Side-chain changes in a minibinder against the spore protease YyaC

The starting design is a helical minibinder of 72 residues that lays its first helix across YyaC, a spore protease from Eubacteriales, with support from its third helix.

Target sequence: MFNNREYISAADDNSRYLLSNSIKKHIIKKYTKYNDVVIFCIGTDRATGDSLGPLVGTKLTKMGVKNVIGTIDRPVHAINIEEKINQLYDCYNKPLVLAVDACLGIYNHIGSMSVWAGSLNPGAGISKKLRSIGDISITGIVNKWSTNGIVQLQSTRLSIVMNMSEIIADSIYDALINNNI

Starting binder: NPTPEEKAFYNQIDELLEYYQTEIAGYGKPSPEQIRAFMEMLREFAKKIKEAGAEAVYETVQEVLEELEGAL

Predicted starting complex, target first:
């Protein structure tokens, strides 16, 4: 049950460095050989709290990262996620998938980011089981957990999402580009 | 400033909440019986937190339990 995830606060002045090093450590850890790293960003701009993933994907694309799925203009959401995962494995042979999504959490973790080896369950705050994805997963906690997570995602301040999305995108970029991945 | 043990407890609460959202609530509206079973698991976890002297973390679990009770 417990993955012993570590949380990095976006308010920490070293958050970009800490998150980038954690991402790189997970990529370097050898379980299987991979040909490409693919960034798989989940969410839509229909609720501010759900926009974290697509904002990351959009920023990475603008920074010149090529293997990005999920942006503001071309989002990955509950209706198309199965097809997007199928297309990912059709287009890439032995990809290392870096999955990105927003989630809800306890008050003390709002504005915190986490990275771990393993998949994530898409759509935290939606009471619907979706296909899991990711060899490495990154989440940002955008608002307080509630039994009505959709309302929490809708009421999320965009500023917290924008701030975390910039740190996550920069951290992914640093982990990939500075180490010729 | 939470201690390393308190940080671990906070992280574990969020992992339990993710489990609830995906494995209990992810297949449609959970029954009151399912909610109560999850609440009992949280109460057992809260005992460990209290035995460790982590009072602020214990209060956080009580807030989660109140939220779940409201969904009954």

All structures and binding effects here are computed, so they are presumably sensible estimates, but none has been measured.

The early part of helix 1 meets the target's N-terminal segment, Met1 to Tyr7, and a patch around its Ile106 and His109. The helix then runs past the target's Trp145 to the loop bearing Asn121 and Lys129. Helix 3 also touches the target's Ile106 and its stretch from Trp145 to Thr147. Every change is made in the binder, starting from the parent sequence, meaning the best design so far.

1. L16A shortens a helix 1 leucine that rests against the target's Met1 and Phe2. Provided L16A is present, the binder's hold is predicted to loosen. Alanine hardly reaches either residue, so the loss of hydrophobic contact is the likely cost. Leu16 stays.

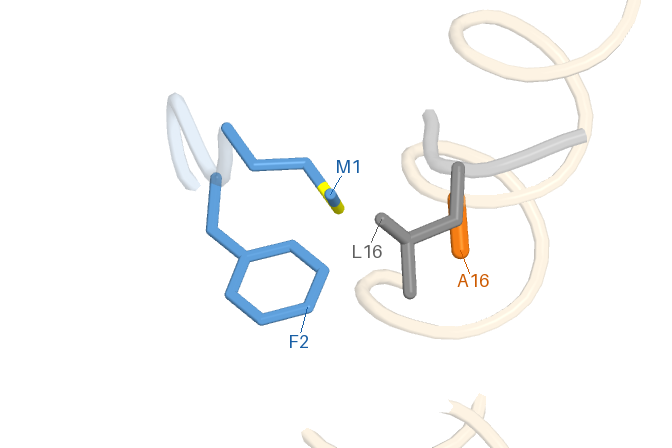
L16A beside target Met1 and Phe2, with the old side chain gray, the new one orange and target residues blue. These views use one predicted model apiece and draw its polar contacts as dashes; a bond that most other predictions lack is treated as absent in the text.

2. L17D and Y19L come together in helix 1, where Leu17 lies against the target's Trp145 and Tyr19 has no lasting target contact. With both changes, the modelled complex seems far more loosely bound, and they are dropped. The binder cannot be placed reliably. A carboxylate against the indole is a plausible cause, but the two effects cannot be separated.

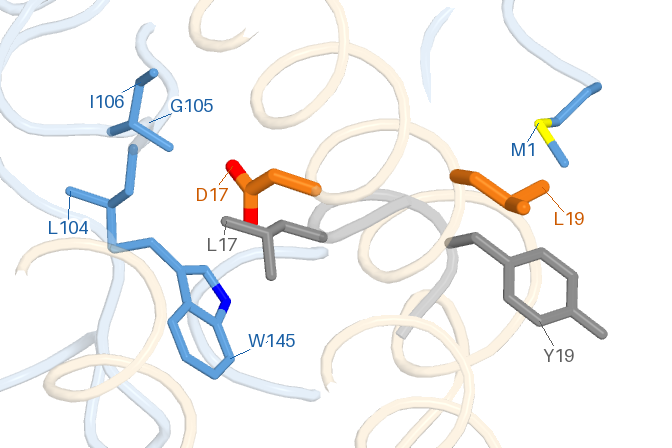
L17D and Y19L, with target Met1, Leu104, Ile106 and Trp145.

3. T22V swaps a hydroxyl for a methyl on a residue touching the target's Asn121. As a result, predicted affinity increases. Val22 touches both Asn121 and Lys129, and the binder's Gln21 gains a hydrogen bond to target Ser127. A nonpolar branch probably suits the lysine's aliphatic stem. T22V enters the parent sequence.

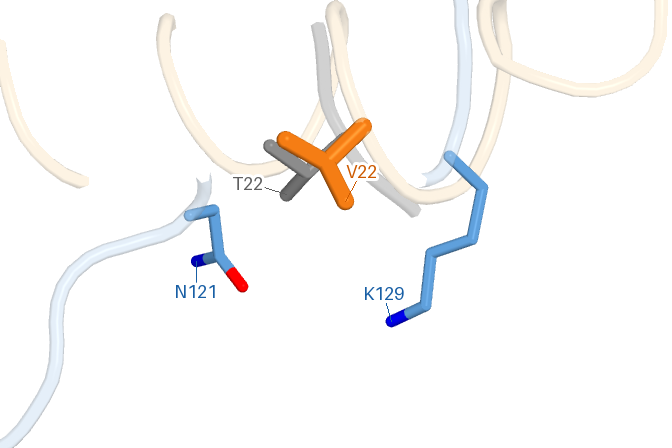
T22V with target Asn121 and Lys129.

4. E15S trims a glutamate that lies along the target's Phe2, Asn3 and Arg5 and hydrogen-bonds to the Asn3 backbone. This variant is predicted to bind far less favorably than the parent sequence. Serine only grazes Asn3 and Arg5, and the binder shifts, suggesting that the side chain is too short to hold this segment.

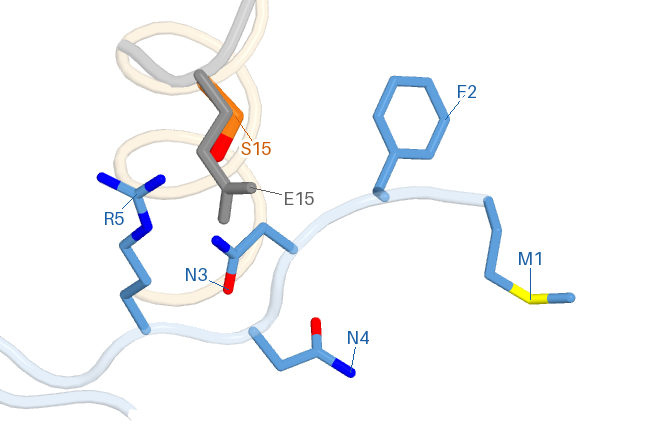
E15S with the target's Met1 through Arg5.

5. Q21H replaces a glutamine that leans on the target's Trp145 and hydrogen-bonds to it and to Ser127. With histidine present, the binder's hold is expected to stay about the same. His21 keeps the bond to Trp145, adds one to the target's Ala124 backbone, and touches Gly125 and Thr147. These gains may offset the contacts that binder Val22, Glu23 and Gly26 lose with Lys129. The change is not kept.

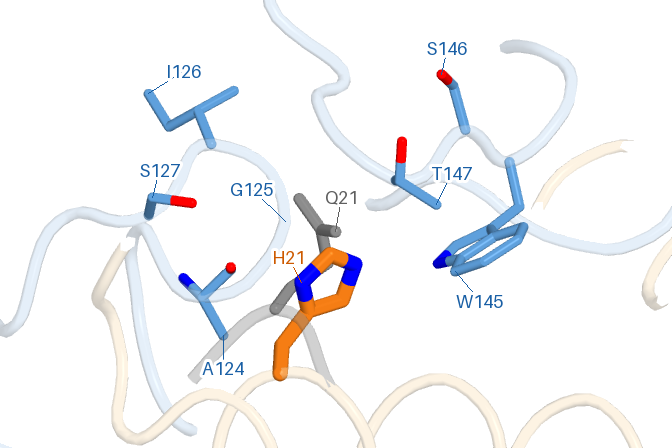
Q21H with target Ala124, Gly125, Ser127, Trp145 and Thr147.

6. D14K reverses the charge of an aspartate nestled against the target's Gly105, Ile106 and His109, hydrogen-bonded to His109 and the Ile106 backbone. With D14K, the predicted complex seems much more loosely bound. Lys14 touches target Tyr7 but makes neither bond, and the binder's Asn11 loses its own bond to His109. Repulsion from the target's nearby Arg5 probably adds to the cost.

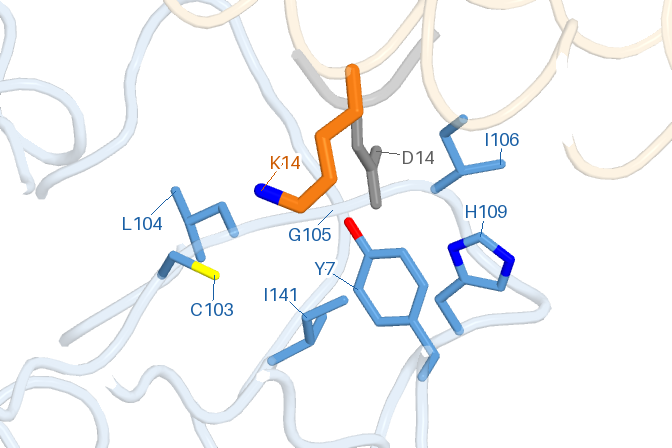
D14K with target Tyr7, Gly105, Ile106 and His109.

7. E23D shortens the glutamate that forms a salt bridge with the target's Lys129. As a result, computed affinity decreases. Asp23 scarcely reaches the lysine, and the binder's Val22 loses contact with it too. Since the charge is unchanged, reach appears to be what matters.

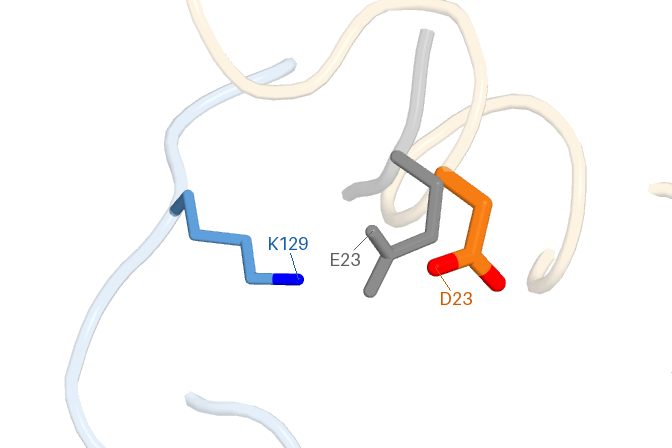
E23D with target Lys129.

8. D14I puts a branched hydrocarbon in place of the aspartate bonded to the target's Ile106 backbone and His109. The variant is expected to bind far less favorably than the parent sequence. Ile14 contacts target Tyr7, Ile106, His109 and Ile141, but the binder moves, and its Tyr10, Asn11 and Ile13 each lose a contact. Hydrophobic packing apparently cannot replace the hydrogen bonds.

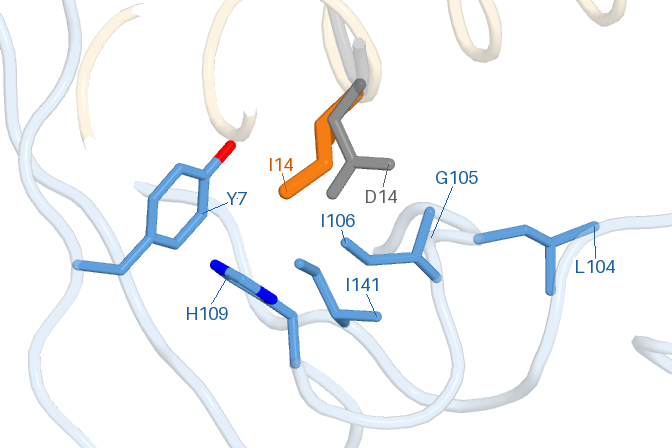
D14I with target Tyr7, Ile106, His109 and Ile141.

9. E44A in helix 2 and A54F in a loop alter two residues with no persistent target contact. With the pair, the modelled complex seems more tightly bound. Neither new residue settles against the target, so the contacts do not explain the gain, and neither change can be credited alone. Both join the parent sequence.

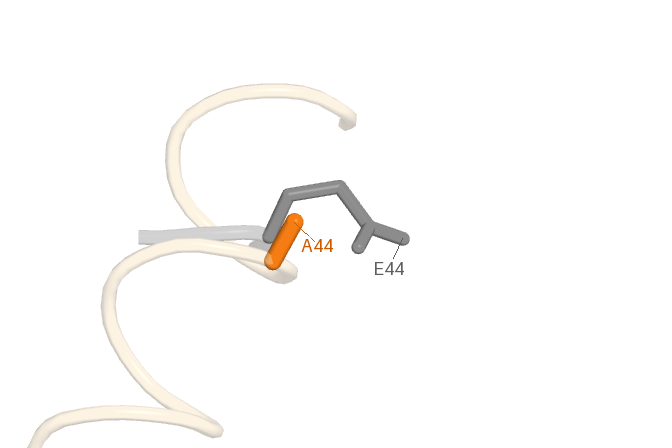
E44A, with no target residue near enough to draw.

10. E15D shortens the glutamate that, in this parent sequence, touches the target's Phe2 and Arg5 and bonds to the Asn3 backbone. Provided E15D is present, the binder's grip is predicted to weaken. Asp15 keeps Phe2 and the backbone bond but no longer touches Arg5, while binder Glu18 and Gln21 lose hydrogen bonds to target Asn121 and Ser127. Reduced reach is again the likely cause.

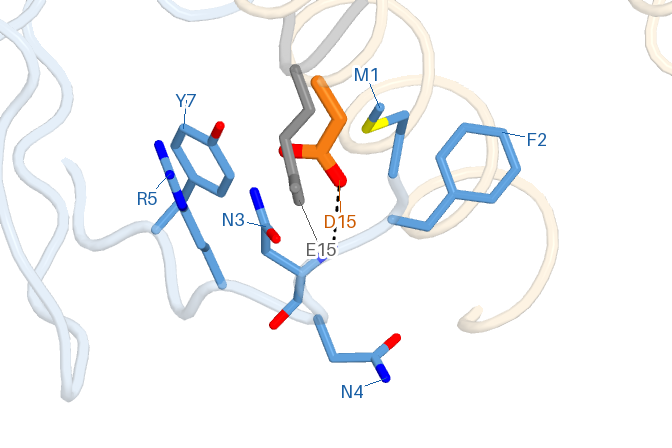
E15D with target Phe2, Asn3 and Arg5.

11. Q21D puts an acid in place of the glutamine, which now touches the target's Ala124 and Trp145 and hydrogen-bonds to Ser127, Trp145 and the Ala124 backbone. As a result, predicted affinity rises. Asp21 still touches Ala124 and Trp145 but keeps only the bond to Trp145. A compact carboxylate may be a better partner for the indole NH, although the contacts alone show no gain. Q21D is carried forward.

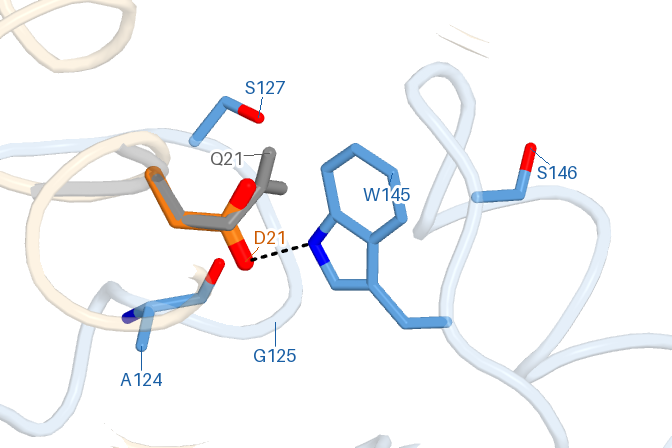
Q21D with target Ala124, Ser127 and Trp145.

12. D14Y brings an aromatic ring to the site where aspartate bonds to the target's His109 and Ile106 backbone. For this variant, predicted binding is less favorable than for the parent sequence. Tyr14 makes both bonds, which may be why it costs less than lysine or isoleucine. It also reaches target Tyr7 and Ile141, but its bulk seems to push the binder's Asn11 off Tyr7 and His109.

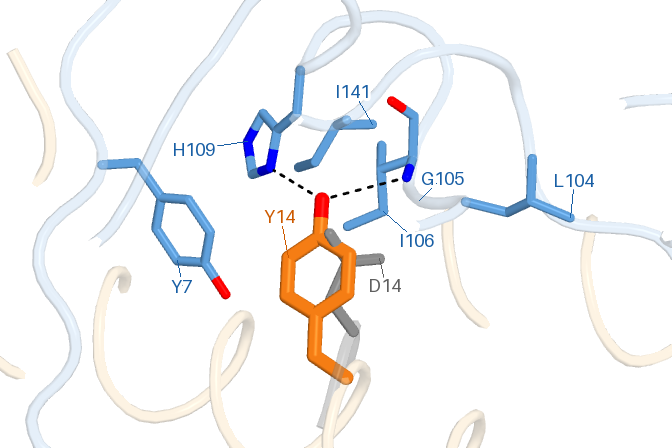
D14Y with target Tyr7, Ile106, His109 and Ile141.

13. V22D places a charge where valine sits against the target's Asn121, Ala124 and Lys129. With aspartate there, the binder's hold is expected to loosen. Asp22 hydrogen-bonds to Asn121 but leaves the other two, and the binder's Glu23 loses its salt bridge to Lys129. Given that valine also outdoes threonine, this spot seems to prefer a nonpolar side chain.

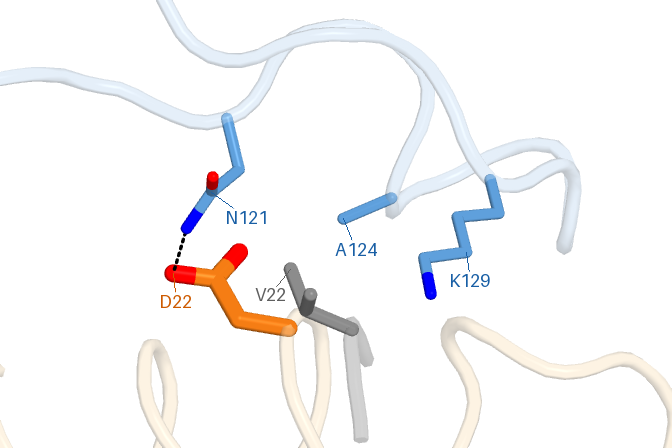
V22D with target Asn121, Ala124 and Lys129.

14. E15K reverses the charge of the glutamate lying along the target's Phe2, Asn3 and Arg5. With E15K, the computed complex seems more loosely bound. Lys15 touches Asn3 without the backbone bond, and the binder's Leu16 comes off Phe2. Lysine has the length, but its positive charge near Arg5 probably works against it.

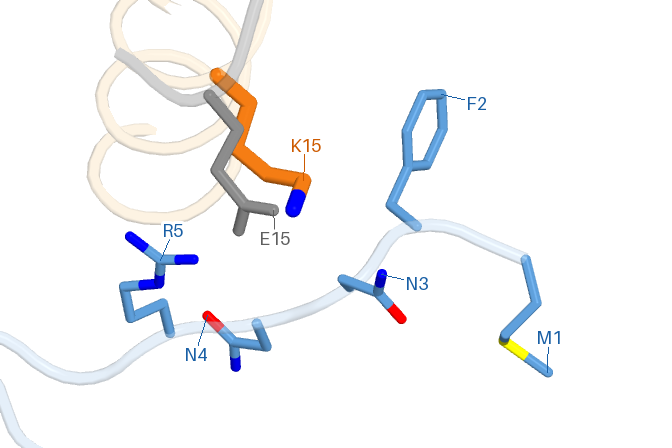
E15K with the target's Met1 through Arg5.

15. E15Y substitutes a large, neutral ring for the same glutamate, with its contacts to target Phe2, Asn3 and Arg5. After this change, predicted affinity holds about level. Tyr15 touches only Asn3, but binder Asn11 and Gln12 gain hydrogen bonds to that residue, perhaps compensating for lost contacts with Phe2 and Arg5. A negative charge therefore seems dispensable here. The parent sequence keeps Glu15.

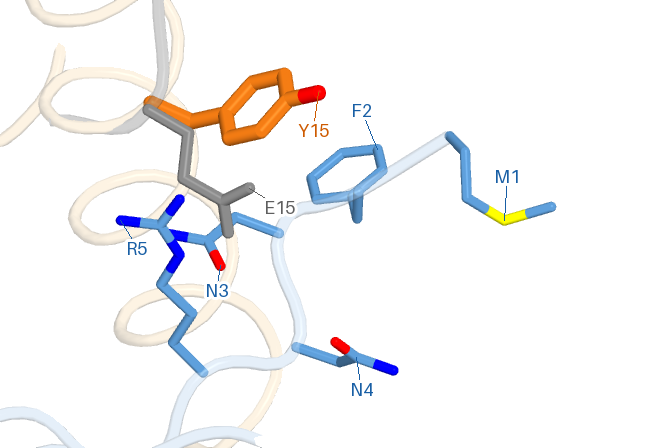
E15Y with the target's Met1 through Arg5.

16. L17R puts a long, positive side chain in place of the leucine against the target's Trp145. The variant is predicted to bind far less favorably than the parent sequence. Arg17 still touches Trp145 and bonds to the target's Leu104 backbone, but it approaches Arg5 and the binder shifts. Charge repulsion at a site suited to hydrocarbon is the likely cause, and the design containing L17D also fits a nonpolar preference.

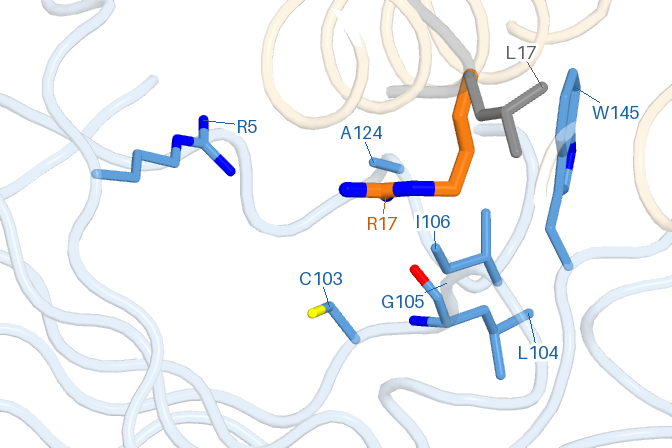
L17R with target Arg5, Leu104 and Trp145.

17. D21F replaces the aspartate that touches the target's Ala124 and hydrogen-bonds to Trp145. Provided D21F is present, the binder's hold is predicted to loosen greatly. Phe21 lies against Ala124, Gly125 and Trp145, while binder Val22 and Glu23 lose contacts with target Lys129. Histidine disturbs that lysine too, at no net cost, so the likelier cause is the missing bond to Trp145, which glutamine, histidine and aspartate all make.

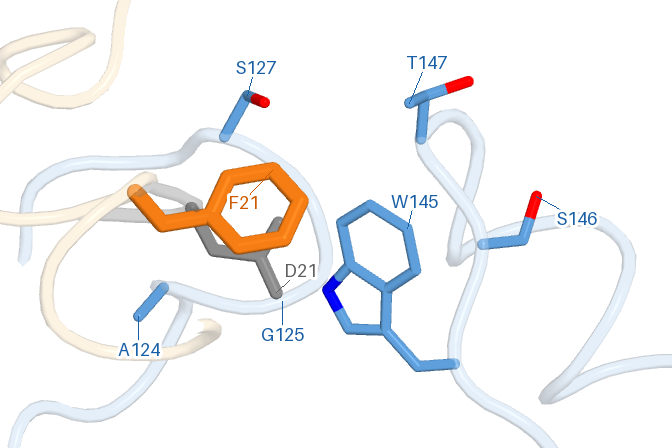
D21F with target Ala124, Gly125 and Trp145.

18. T60I makes a helix 3 residue touching the target's Ile106 larger and more hydrophobic. With T60I, the modelled complex seems about as tightly bound as before. Ile60 meets the same residue and finds no new partner, so the added hydrocarbon apparently buys little. Thr60 stays.

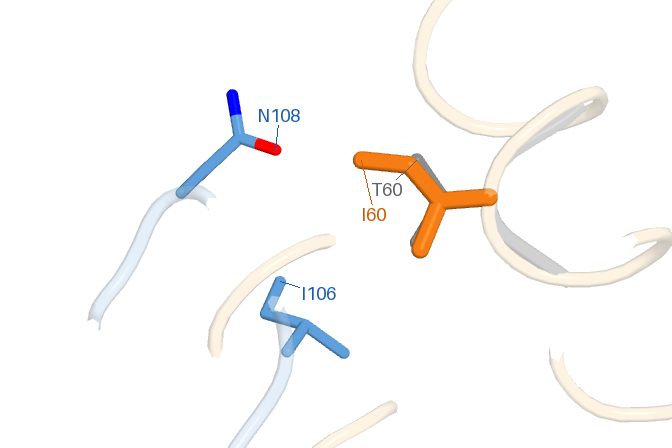
T60I with target Ile106 and Asn108.

The best design overall is design 11, which carries Q21D, T22V, E44A and A54F. It is predicted to bind far better than the starting design, with a confidently modelled interface.

Final binder: NPTPEEKAFYNQIDELLEYYDVEIAGYGKPSPEQIRAFMEMLRAFAKKIKEAGFEAVYETVQEVLEELEGAL

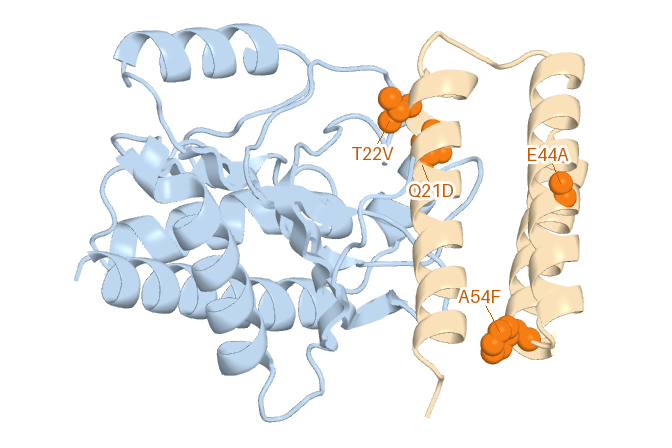
The final complex, with the target pale blue, the binder pale orange and side chains that differ from the start as orange spheres.

The predictions favor an interface carried by helix 1. Binder position 14 is best served by a small hydrogen-bonding residue, aspartate, facing the target's Ile106 backbone and His109. Against the target's Trp145, they favor leucine at 17 and a hydrogen-bond partner at 21, with aspartate the best of those tried. The target's Lys129 loop suits a nonpolar valine at 22 and the full reach of glutamate at 23. Its N-terminal segment suits leucine at 16 and a long side chain without positive charge at 15, either glutamate or tyrosine. On helix 3, position 60 accepts threonine or isoleucine, while the contacts of Glu67 with target Trp145 to Thr147 remain untested.

The predictions disfavor positive charge at 14, 15 or 17, all near the target's Arg5, and shorter side chains at 15, 16 or 23. They also argue against bulk at 14, an acid at 22, and trading the hydrogen bonds at 14 or 21 for hydrophobic contact alone.